Client: The target is the peroxide-responsive repressor PerR from Eubacteriales, possibly as a single domain, and the binder is an antibody Fv made of VH and VL. Residues are numbered sequentially along each chain.
Target sequence: MKYSRQRRLILDIVKSNPVHPTAEWVYQQAREEMPSIGIATVYRNLNALSNIGEIERISSADGIDRFDGNAAEHYHMQCCKCGKLIDLKAKDTAALEELRKVINTTFDVAGEDITVTTTLLRGVCDKCADTKN
Starting design, VH and VL: VH: EVQLQESGPSLVKPSQTLSLTCSVTGDSITYHYWSWIRKFPGNKLEYMGYINPNGKTYYHPSLKSRISITRDTSKNQYYLQLNSVTTEDTATYYCASGFPFVWGAGTTVTVSS VL: DIVLTQSPATLSVTPGDSVSLSCRASQSVDIGLHWYQQKSHESPRLLIKYADDRISGIPSRFSGSGSGTDFTLSINSVETEDFGMYFCQQMEVSPHTFGGGTKLEIK

Modelled complex:
């Protein structure tokens, strides 16, 4: 599907960023190329991209959303010190399948298998662990 | 979870400079727009201005000649200075994150002789 | 400057009533309209962002609607904890502005 100029720019910003940006950060970057773009437009496009699966919207209780350009099934860790959202890599695909089986046997559901789209974990990132104390 | 706490004097004399500090925990000050908002007696809210992730500021035109918003990224704090205050600047001052989506507790500042 | 006009200024209701609060912008703000609640002696709390996106933890009896210039905050079956001030806000056009507020009070 062909995206508008605004939506393409926003998608490129999210996908090119190794940090999972907030809408405000995406807005700041988008204005560098499109100075007249509004924050509501950025927010609408981020939600539209999330709804069709191009990116993942990760919501938190404080109302600050973050966006992951990698929409594949995966796990995230939010650093307790700096707040950065980090992609966790599994040791191998067999390990992920075992985890999925445990999830499906742990919870009492009547329907189909539970599918993990994204999971948020808490921990300390490498940078904050190295600068400890 | 972002938390904000205002600190500074509760009483300032007319013609002096009001200086407030916002201490931020739970996120880096370099990732959001950081705002100052005040609430006057009578429940009127005024958006004073912000500092963005790049350190660029925006000020309400009515305050532009007297306001300064700065930050210290090493302390994860940002600041309000309001020069030449009058009794009309008496208000509760709030710091706020993003599109003032998360508000600090607020600090009441009285401008009086 | 974009003027946000909230109406009514005061809304007196009995718990259990359903109400709608209005915010009208002097020019379009697209979906960039946000709603806050402020109870006595508390700081404002964000209820709804971007016209209709309810914040996690806000009861489902709160909902928002509208775009452009006309926006509504609805409270379905008001509870005693809902009384207080409600403000709308826009940040789409500088300077960023707030509405004058609606006081929701017990009848």
């Amino acid at each position: 599907m062909k995206y508008s100029r605004q939506r393409r720019l926003i998608l490129d910003i999210v996908k090119s960023n190794p940090v999972h940006p907030t809408a405000e950060w995406v807005y700041q970057q988008a204005r560098e190329e499109m100075p007249s773009i509004g924050i509501a437009t950025v927010y609408r496009n981020l939600n539209a991209l999330s709804n069709i699966g191009e990116i993942e919207r990760i919501s938190s209780a404080d109302g600050i959303d973050r966006f992951d350009g990698n929409a594949a099934e995966h796990y995230h860790m939010q650093c307790c010190k700096c707040g950065k959202l980090i992609d966790l890599k599994a040791k191998d695909t067999a390990a992920l399948e075992e985890l999925r089986k445990v999830i499906n046997t742990t919870f009492d559901v009547a329907g189909e298998d539970i599918t993990v789209t994204t999971t948020l974990l808490r921990g300390v990132c490498d940078k904050c662990a190295d600068t400890k104390n | 979870e972002v938390q904000l706490q205002e600190s500074g004097p509760s009483l300032v004399k007319p013609s002096q400079t009001l200086s407030l500090t916002c201490s931020v925990t739970g996120d880096s000050i370099t990732y959001h727009y950081w705002s100052w908002i005040r609430k006057f007696p009578g429940n009127k809210l005024e958006y004073m201005g912000y500092i963005n992730p790049n350190g660029k500021t925006y000020y309400h035109p009515s305050l532009k000649s007297r306001i300064s918003i700065t930050r210290d990224t090493s302390k994860n704090q940002y600041y309000l200075q309001l020069n030449s205050v009058t009794t009309e600047d008496t208000a509760t001052y709030y710091c706020a994150s993003g599109f003032p989506f998360v508000w600090g507790a607020g600090t009441t500042v009285t401008v009086s002789s | 400057d974009i003027v946000l006009t909230q109406s009514p200024a005061t809304l007196s209701v009995t718990p259990g009533d359903s109400v709608s609060l209005s915010c009208r912008a002097s020019q379009s703000v697209d979906i960039g309209l946000h709603w806050y609640q402020q109870k006595s002696h508390e700081s404002p709390r964000l209820l709804i962002k971007y016209a209709d996106d309810r914040i996690s933890g806000i009861p489902s009896r709160f909902s928002g609607s509208g775009s452009g210039t006309d926006f509504t905050l609805s409270i379905n079956s008001v509870e005693t904890e809902d009384f207080g001030m409600y403000f709308c806000q826009q940040m789409e056009v500088s300077p960023h502005t707030f509405g004058g507020g609606t006081k929701l009070e017990i009848k």

Consultant: Every structure and every binding effect discussed here is computed from predicted models; none has been measured.

Client: The starting design is the first incumbent. What does VL p.Gly32Ala + VL p.Asp53Glu do, with position 32 in CDR-L1 and position 53 in CDR-L2?

Consultant: The pair is predicted to improve binding, so both mutations are carried forward. VL Asp53 hydrogen-bonds to target Tyr43 and forms a salt bridge with target Arg57, though it also sits near the like charge of target Asp65. Glu53 keeps all of that and adds packing against Tyr43, probably because it has the same charge on a longer side chain. At position 32, glycine grazes target Ala40, and alanine lightly touches both Ile39 and Ala40. Nearby, VL Ile31 gains contact with Ala40 while VL Glu92 loses its own. The two mutations are not separated, so neither can claim the gain.

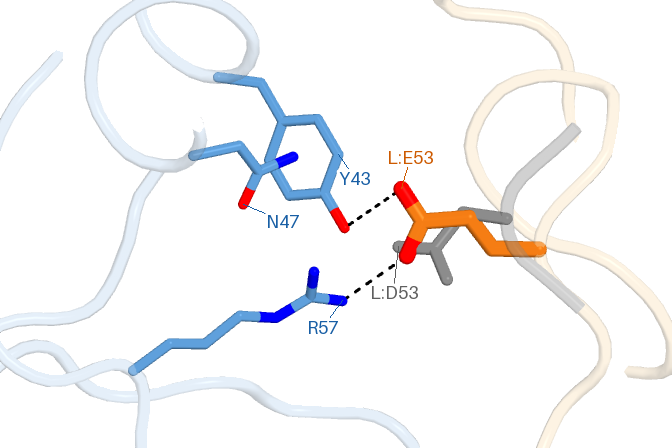
Close-up of VL p.Asp53Glu, with the old side chain in gray, the new one in orange and target residues Tyr43, Asn47 and Arg57 in blue. Only one of the repeated predictions is pictured each time, with dashes for its possible hydrogen bonds; the text counts only contacts that most of the models share.

Client: Next is VL p.Ile55Val, also in CDR-L2. How does it compare with the new incumbent?

Consultant: Predicted binding is essentially unchanged, and the incumbent stays as it is. VL Ile55 rests against target Gly63, whereas the smaller Val55 has no lasting contact with the target. Elsewhere, VH Glu1 picks up a salt bridge with target Arg122, and VH Tyr31 leans on target Lys84. One reading is that the isoleucine contact contributes little, since glycine offers almost no side-chain surface to pack against.

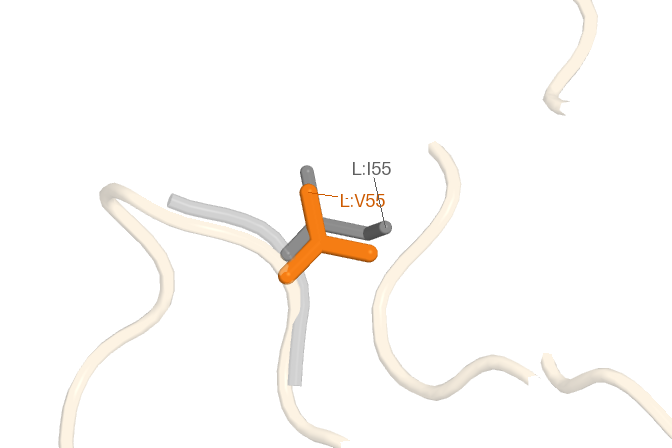
Close-up of VL p.Ile55Val, with the old binder laid onto the new pose; no target residue is close enough to be drawn.

Client: What about VH p.Asn54Val in CDR-H2 + VL p.Tyr50Gln in CDR-L2?

Consultant: This design is predicted to impair binding by a large margin, and neither mutation is kept. In the incumbent, VH Asn54 only brushes target Gln29, while VL Tyr50 packs against target Ile39 and Tyr43. The model does not place the variant reliably, so its new contacts cannot be described. Losing the aromatic ring of Tyr50 is a plausible cause, but this pair alone cannot assign the blame.

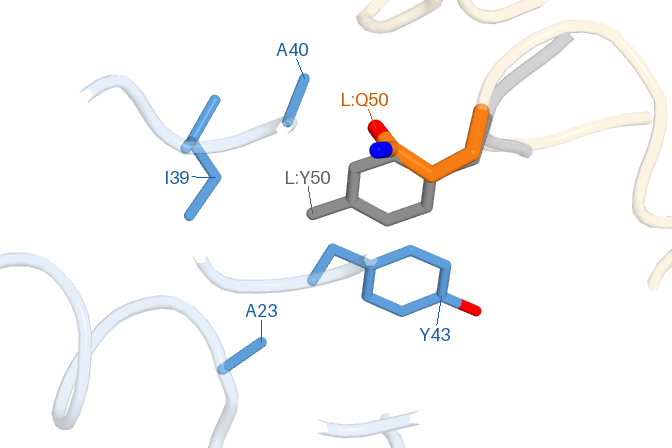
Close-up of VL p.Tyr50Gln, with the variant laid onto the earlier design's pose and target residues Ala23, Ile39, Ala40 and Tyr43 drawn.

Client: And VL p.Tyr50Leu as a single mutation?

Consultant: It is predicted to destabilize the complex severely, and the incumbent remains. Here position 50 is changed alone, so the loss belongs to this substitution. Tyr50 again starts out packed against target Ile39 and Tyr43, and again the variant has no dependable predicted position. Leucine is hydrophobic but has neither an aromatic ring nor a hydroxyl, which suggests that greasiness alone does not replace tyrosine here.

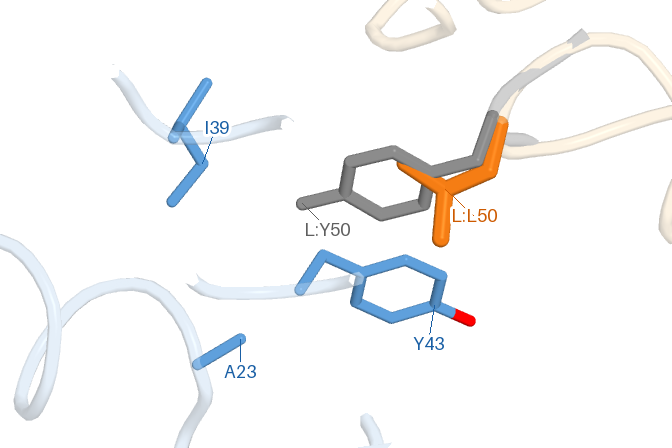
Close-up of VL p.Tyr50Leu, with the variant laid onto the earlier design's pose and target residues Ala23, Ile39 and Tyr43 drawn.

Client: Does VH p.Pro53Ala in CDR-H2 + VL p.Tyr50Arg fare differently?

Consultant: No: a large loss of binding is predicted, and both mutations are dropped. VH Pro53 packs against target Trp25 in the incumbent, and VL Tyr50 sits on Ile39 and Tyr43. The variant's placement is too uncertain to read contacts from. Arginine, like glutamine and leucine, lacks the aromatic ring, so the result fits the same inference about position 50. What the proline change adds is unknown.

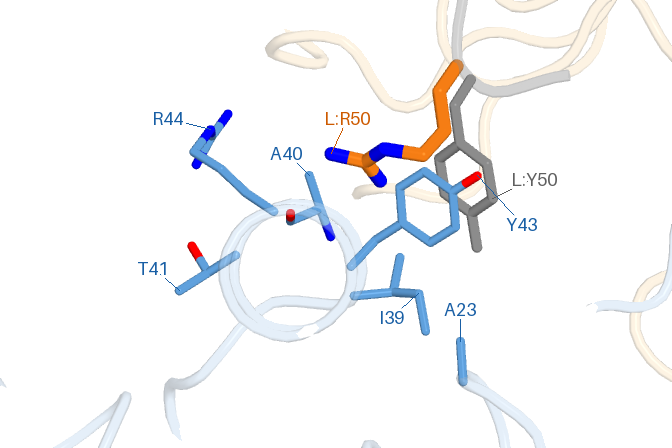
Close-up of VL p.Tyr50Arg, with the variant laid onto the earlier design's pose and target residues Ile39, Ala40, Tyr43 and Arg44 among those drawn.

Client: Now VL p.Met91Ile, in CDR-L3.

Consultant: Binding is predicted to improve, and Ile91 joins the incumbent. Met91 merely skims target Ile39; Ile91 packs firmly against it, a sensible match of two hydrophobic side chains. VH contacts shift too. Tyr31 now rests on target Val19, and His32 exchanges a hydrogen bond with target Arg66 for a hydrogen bond and packing with target Glu24. VH Tyr33 loses its packing on target Gln28.

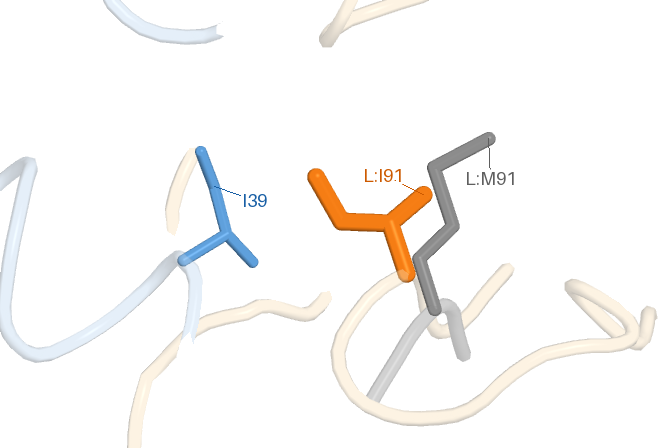
Close-up of VL p.Met91Ile, with the old binder laid onto the new pose and target residue Ile39 drawn.

Client: What happens with VH p.Pro53Leu in CDR-H2 + VH p.Ser97Pro in CDR-H3?

Consultant: The pair is predicted to destabilize the complex by a wide margin, so the incumbent is unchanged. Locally, Leu53 makes fuller contact with target Trp25 than Pro53, which just grazes it. Ser97 lightly touches target Ile64, and Pro97 has no lasting contact. VH Phe101 gains packing on Ile64, but Tyr31 loses Val19 and His32 loses Glu24. These modest exchanges do not explain so large a drop, and the two mutations are not tested apart.

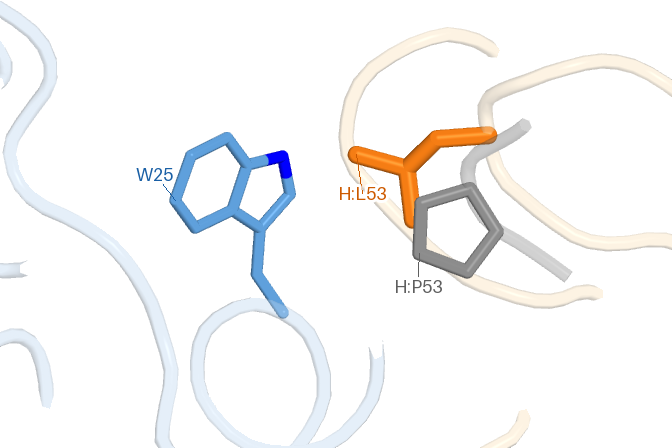
Close-up of VH p.Pro53Leu, with target residue Trp25 drawn.

Client: How does VH p.Tyr33Arg, in CDR-H1, do?

Consultant: It is predicted to impair binding, and Tyr33 stays. The tyrosine packs against target Glu24 and Tyr27 and hydrogen-bonds to target Gln28. Arg33 still packs on Glu24 and reaches it with a backbone hydrogen bond, but the Tyr27 and Gln28 contacts disappear. VH His32 also lets go of Glu24 and Ile64. Although arginine's charge is opposite to that of Glu24, no salt bridge appears in the model, and the lost aromatic ring may matter more.

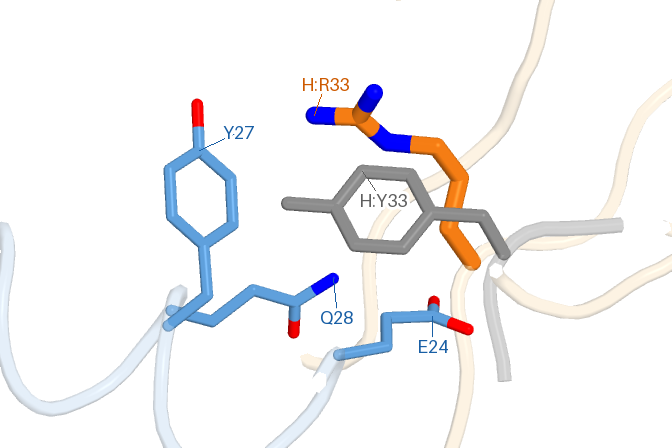
Close-up of VH p.Tyr33Arg, with target residues Glu24, Tyr27 and Gln28 drawn.

Client: And VH p.Asp27Tyr in CDR-H1 + VL p.Glu53Gln in CDR-L2?

Consultant: Expect a large loss: the pair is predicted to impair binding strongly, and neither mutation is carried forward. VH Asp27 forms a salt bridge with target Arg66; Tyr27 replaces it with a hydrogen bond and packing on Arg66, plus packing on target Gly83. VL Glu53 loses its salt bridge with target Arg57 and its firm contacts with Tyr43, leaving Gln53 only glancing touches on both. Each mutation removes a negative charge that faces a target arginine, a likely source of the loss, though their shares cannot be divided.

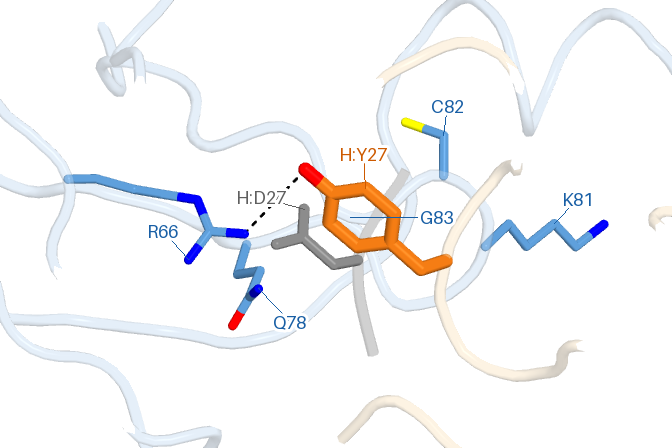
Close-up of VH p.Asp27Tyr, with target residues Arg66, Gln78, Lys81, Cys82 and Gly83 drawn.

Client: Try VH p.Tyr31Asn in CDR-H1 + VL p.Ile91Asn in CDR-L3.

Consultant: The predictions show no meaningful change in binding, and the incumbent keeps Tyr31 and Ile91. VH Tyr31 gives up packing on target Val19 and a backbone hydrogen bond to target Thr22. In return, Asn31 makes a backbone hydrogen bond to Arg66, and its side chain bonds to the backbone of Gly83. On VL, Asn91 retains only a faint contact with Ile39. The new polar contacts may offset the lost hydrophobic ones, but the pair cannot show whether one mutation helps while the other hurts.

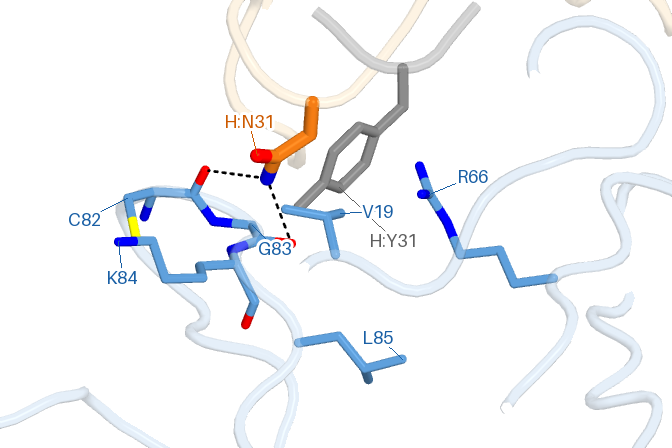
Close-up of VH p.Tyr31Asn, with target residues Val19, Arg66, Gly83 and Lys84 among those drawn.

Client: Back to position 33 in CDR-H1, now with VH p.Tyr33Phe.

Consultant: This one is predicted to stabilize the complex, and Phe33 enters the incumbent. The mutation removes the tyrosine hydroxyl and with it the hydrogen bond to target Gln28. Phe33 instead packs against Glu24, Trp25 and Gln28. Keeping the ring while shedding polarity seems to suit a surface that includes Trp25. VH Phe101 also gains packing on target Glu24, Gly63 and Ile64, while His32 loses its contacts with Glu24.

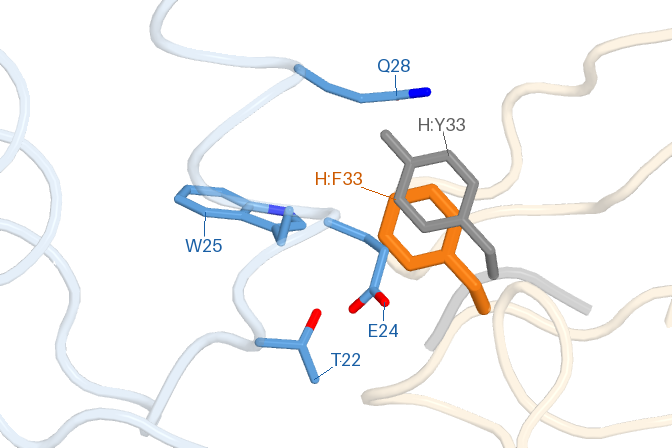
Close-up of VH p.Tyr33Phe, with the old binder laid onto the new pose and target residues Thr22, Glu24, Trp25 and Gln28 drawn.

Client: What does VH p.Asn54Glu in CDR-H2 + VL p.Ile55Arg in CDR-L2 bring?

Consultant: Predicted binding stays about level, so the incumbent stands. Both new side chains gain local contacts: VH Glu54 hydrogen-bonds to and packs on target Trp25, and VL Arg55 bonds to the backbone of target Ala61 and packs on target Asp62. Against that, VH Phe99 loses target Ile39, and Phe101 loses Glu24 and Gly63. Gains at the edge may simply be paid for in CDR-H3.

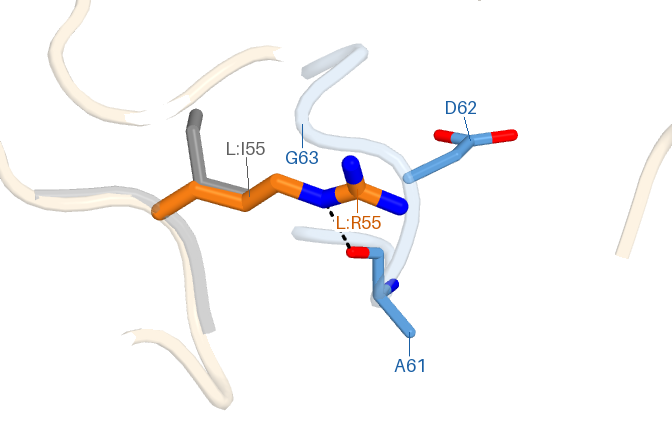
Close-up of VL p.Ile55Arg, with the old binder laid onto the new pose and target residues Ala61, Asp62 and Gly63 drawn.

Client: And VH p.Phe101Met, in CDR-H3?

Consultant: No real difference in binding is predicted, and Phe101 remains. That is surprising, because Phe101 packs on target Glu24, Gly63 and Ile64, whereas Met101 has no lasting target contact, and VH Phe99 loses Ile39 as well. The contacts do not explain why so little changes.

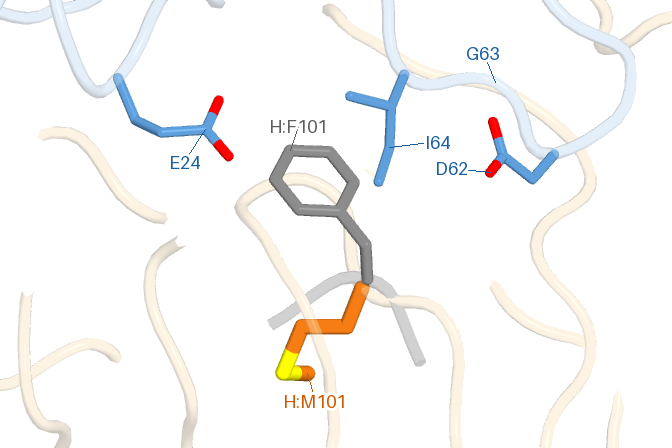
Close-up of VH p.Phe101Met, with target residues Glu24, Asp62, Gly63 and Ile64 drawn.

Client: Then VH p.Tyr31Ser in CDR-H1 + VH p.Phe101Tyr in CDR-H3?

Consultant: Together they are predicted to improve binding, and both are carried forward. VH Ser31 trades packing on target Val19 for hydrogen bonds to Arg66 from both its backbone and its side chain. Tyr101 keeps the phenylalanine's packing on Glu24, Gly63 and Ile64 and adds a hydrogen bond to Glu24, consistent with its added hydroxyl. The backbone of VH Val2 also bonds to Asp62. Which mutation matters more is not resolved.

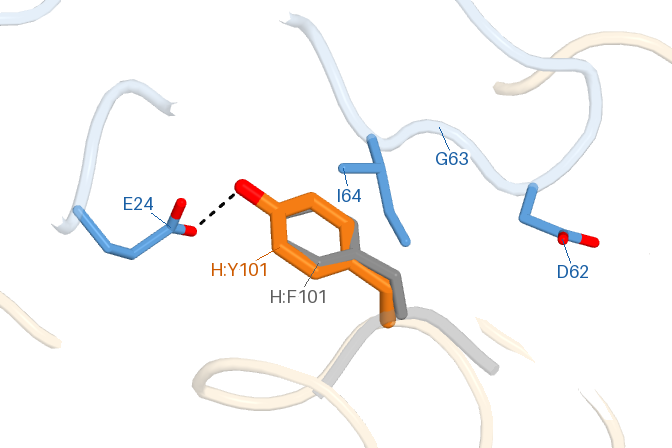
Close-up of VH p.Phe101Tyr, with target residues Glu24, Asp62, Gly63 and Ile64 drawn.

Client: Which design ends up best overall, and what is its sequence?

Consultant: The last incumbent is the overall best, and it is predicted to bind far better than the starting design. It carries VL p.Gly32Ala + VL p.Asp53Glu + VL p.Met91Ile + VH p.Tyr33Phe + VH p.Tyr31Ser + VH p.Phe101Tyr.
Final design, VH and VL: VH: EVQLQESGPSLVKPSQTLSLTCSVTGDSITSHFWSWIRKFPGNKLEYMGYINPNGKTYYHPSLKSRISITRDTSKNQYYLQLNSVTTEDTATYYCASGFPYVWGAGTTVTVSS VL: DIVLTQSPATLSVTPGDSVSLSCRASQSVDIALHWYQQKSHESPRLLIKYADERISGIPSRFSGSGSGTDFTLSINSVETEDFGMYFCQQIEVSPHTFGGGTKLEIK

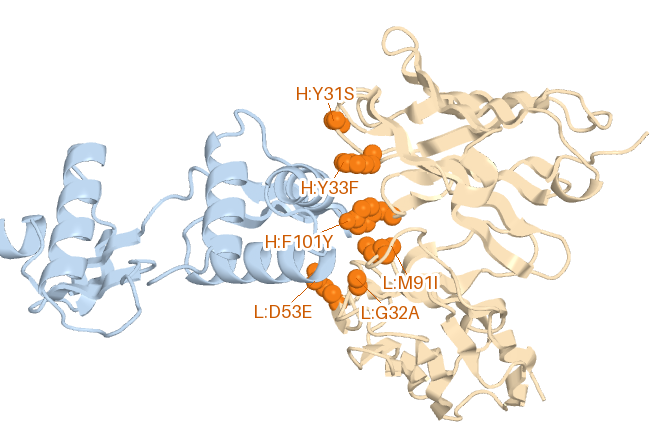
The whole final complex, with the target in pale blue, the binder in pale orange and the side chains that differ from the start as orange spheres.

Client: So what does this target want from a binder?

Consultant: The predictions favor an aromatic and hydrophobic core ringed by well-placed charges.

The clearest lesson is VL position 50: keep tyrosine against target Ile39 and Tyr43. Leucine alone is predicted to be very damaging, and the designs containing glutamine or arginine do just as badly. At VH position 33, facing Glu24, Trp25 and Gln28, the predictions favor an aromatic side chain, with phenylalanine ahead of tyrosine and arginine behind both. At VL position 91, isoleucine suits Ile39 better than methionine; asparagine appears only in a pair with no net change, so its own effect is open.

Around that core, negative charge seems to belong opposite the target's arginines: VH Asp27 facing Arg66, and VL Glu53 facing Arg57. The evidence is suggestive, because both charges are removed in the same design. VL Asp30 with Arg44 and VL Lys49 with Asp65 also form salt bridges in the final model, but neither position is tested.

Other positions call for less certainty. VH 31 can offer small polar contacts to Arg66, and VH 101 can offer a tyrosine to Glu24, but their joint gain is unseparated, and methionine at 101 costs little. VL 55 seems tolerant, with valine neutral alone and arginine neutral in a pair. What to avoid, on these predictions, is replacing VL Tyr50, putting arginine at VH 33, stripping both acidic partners together, or combining VH Pro53Leu with Ser97Pro, whose large predicted cost remains unexplained.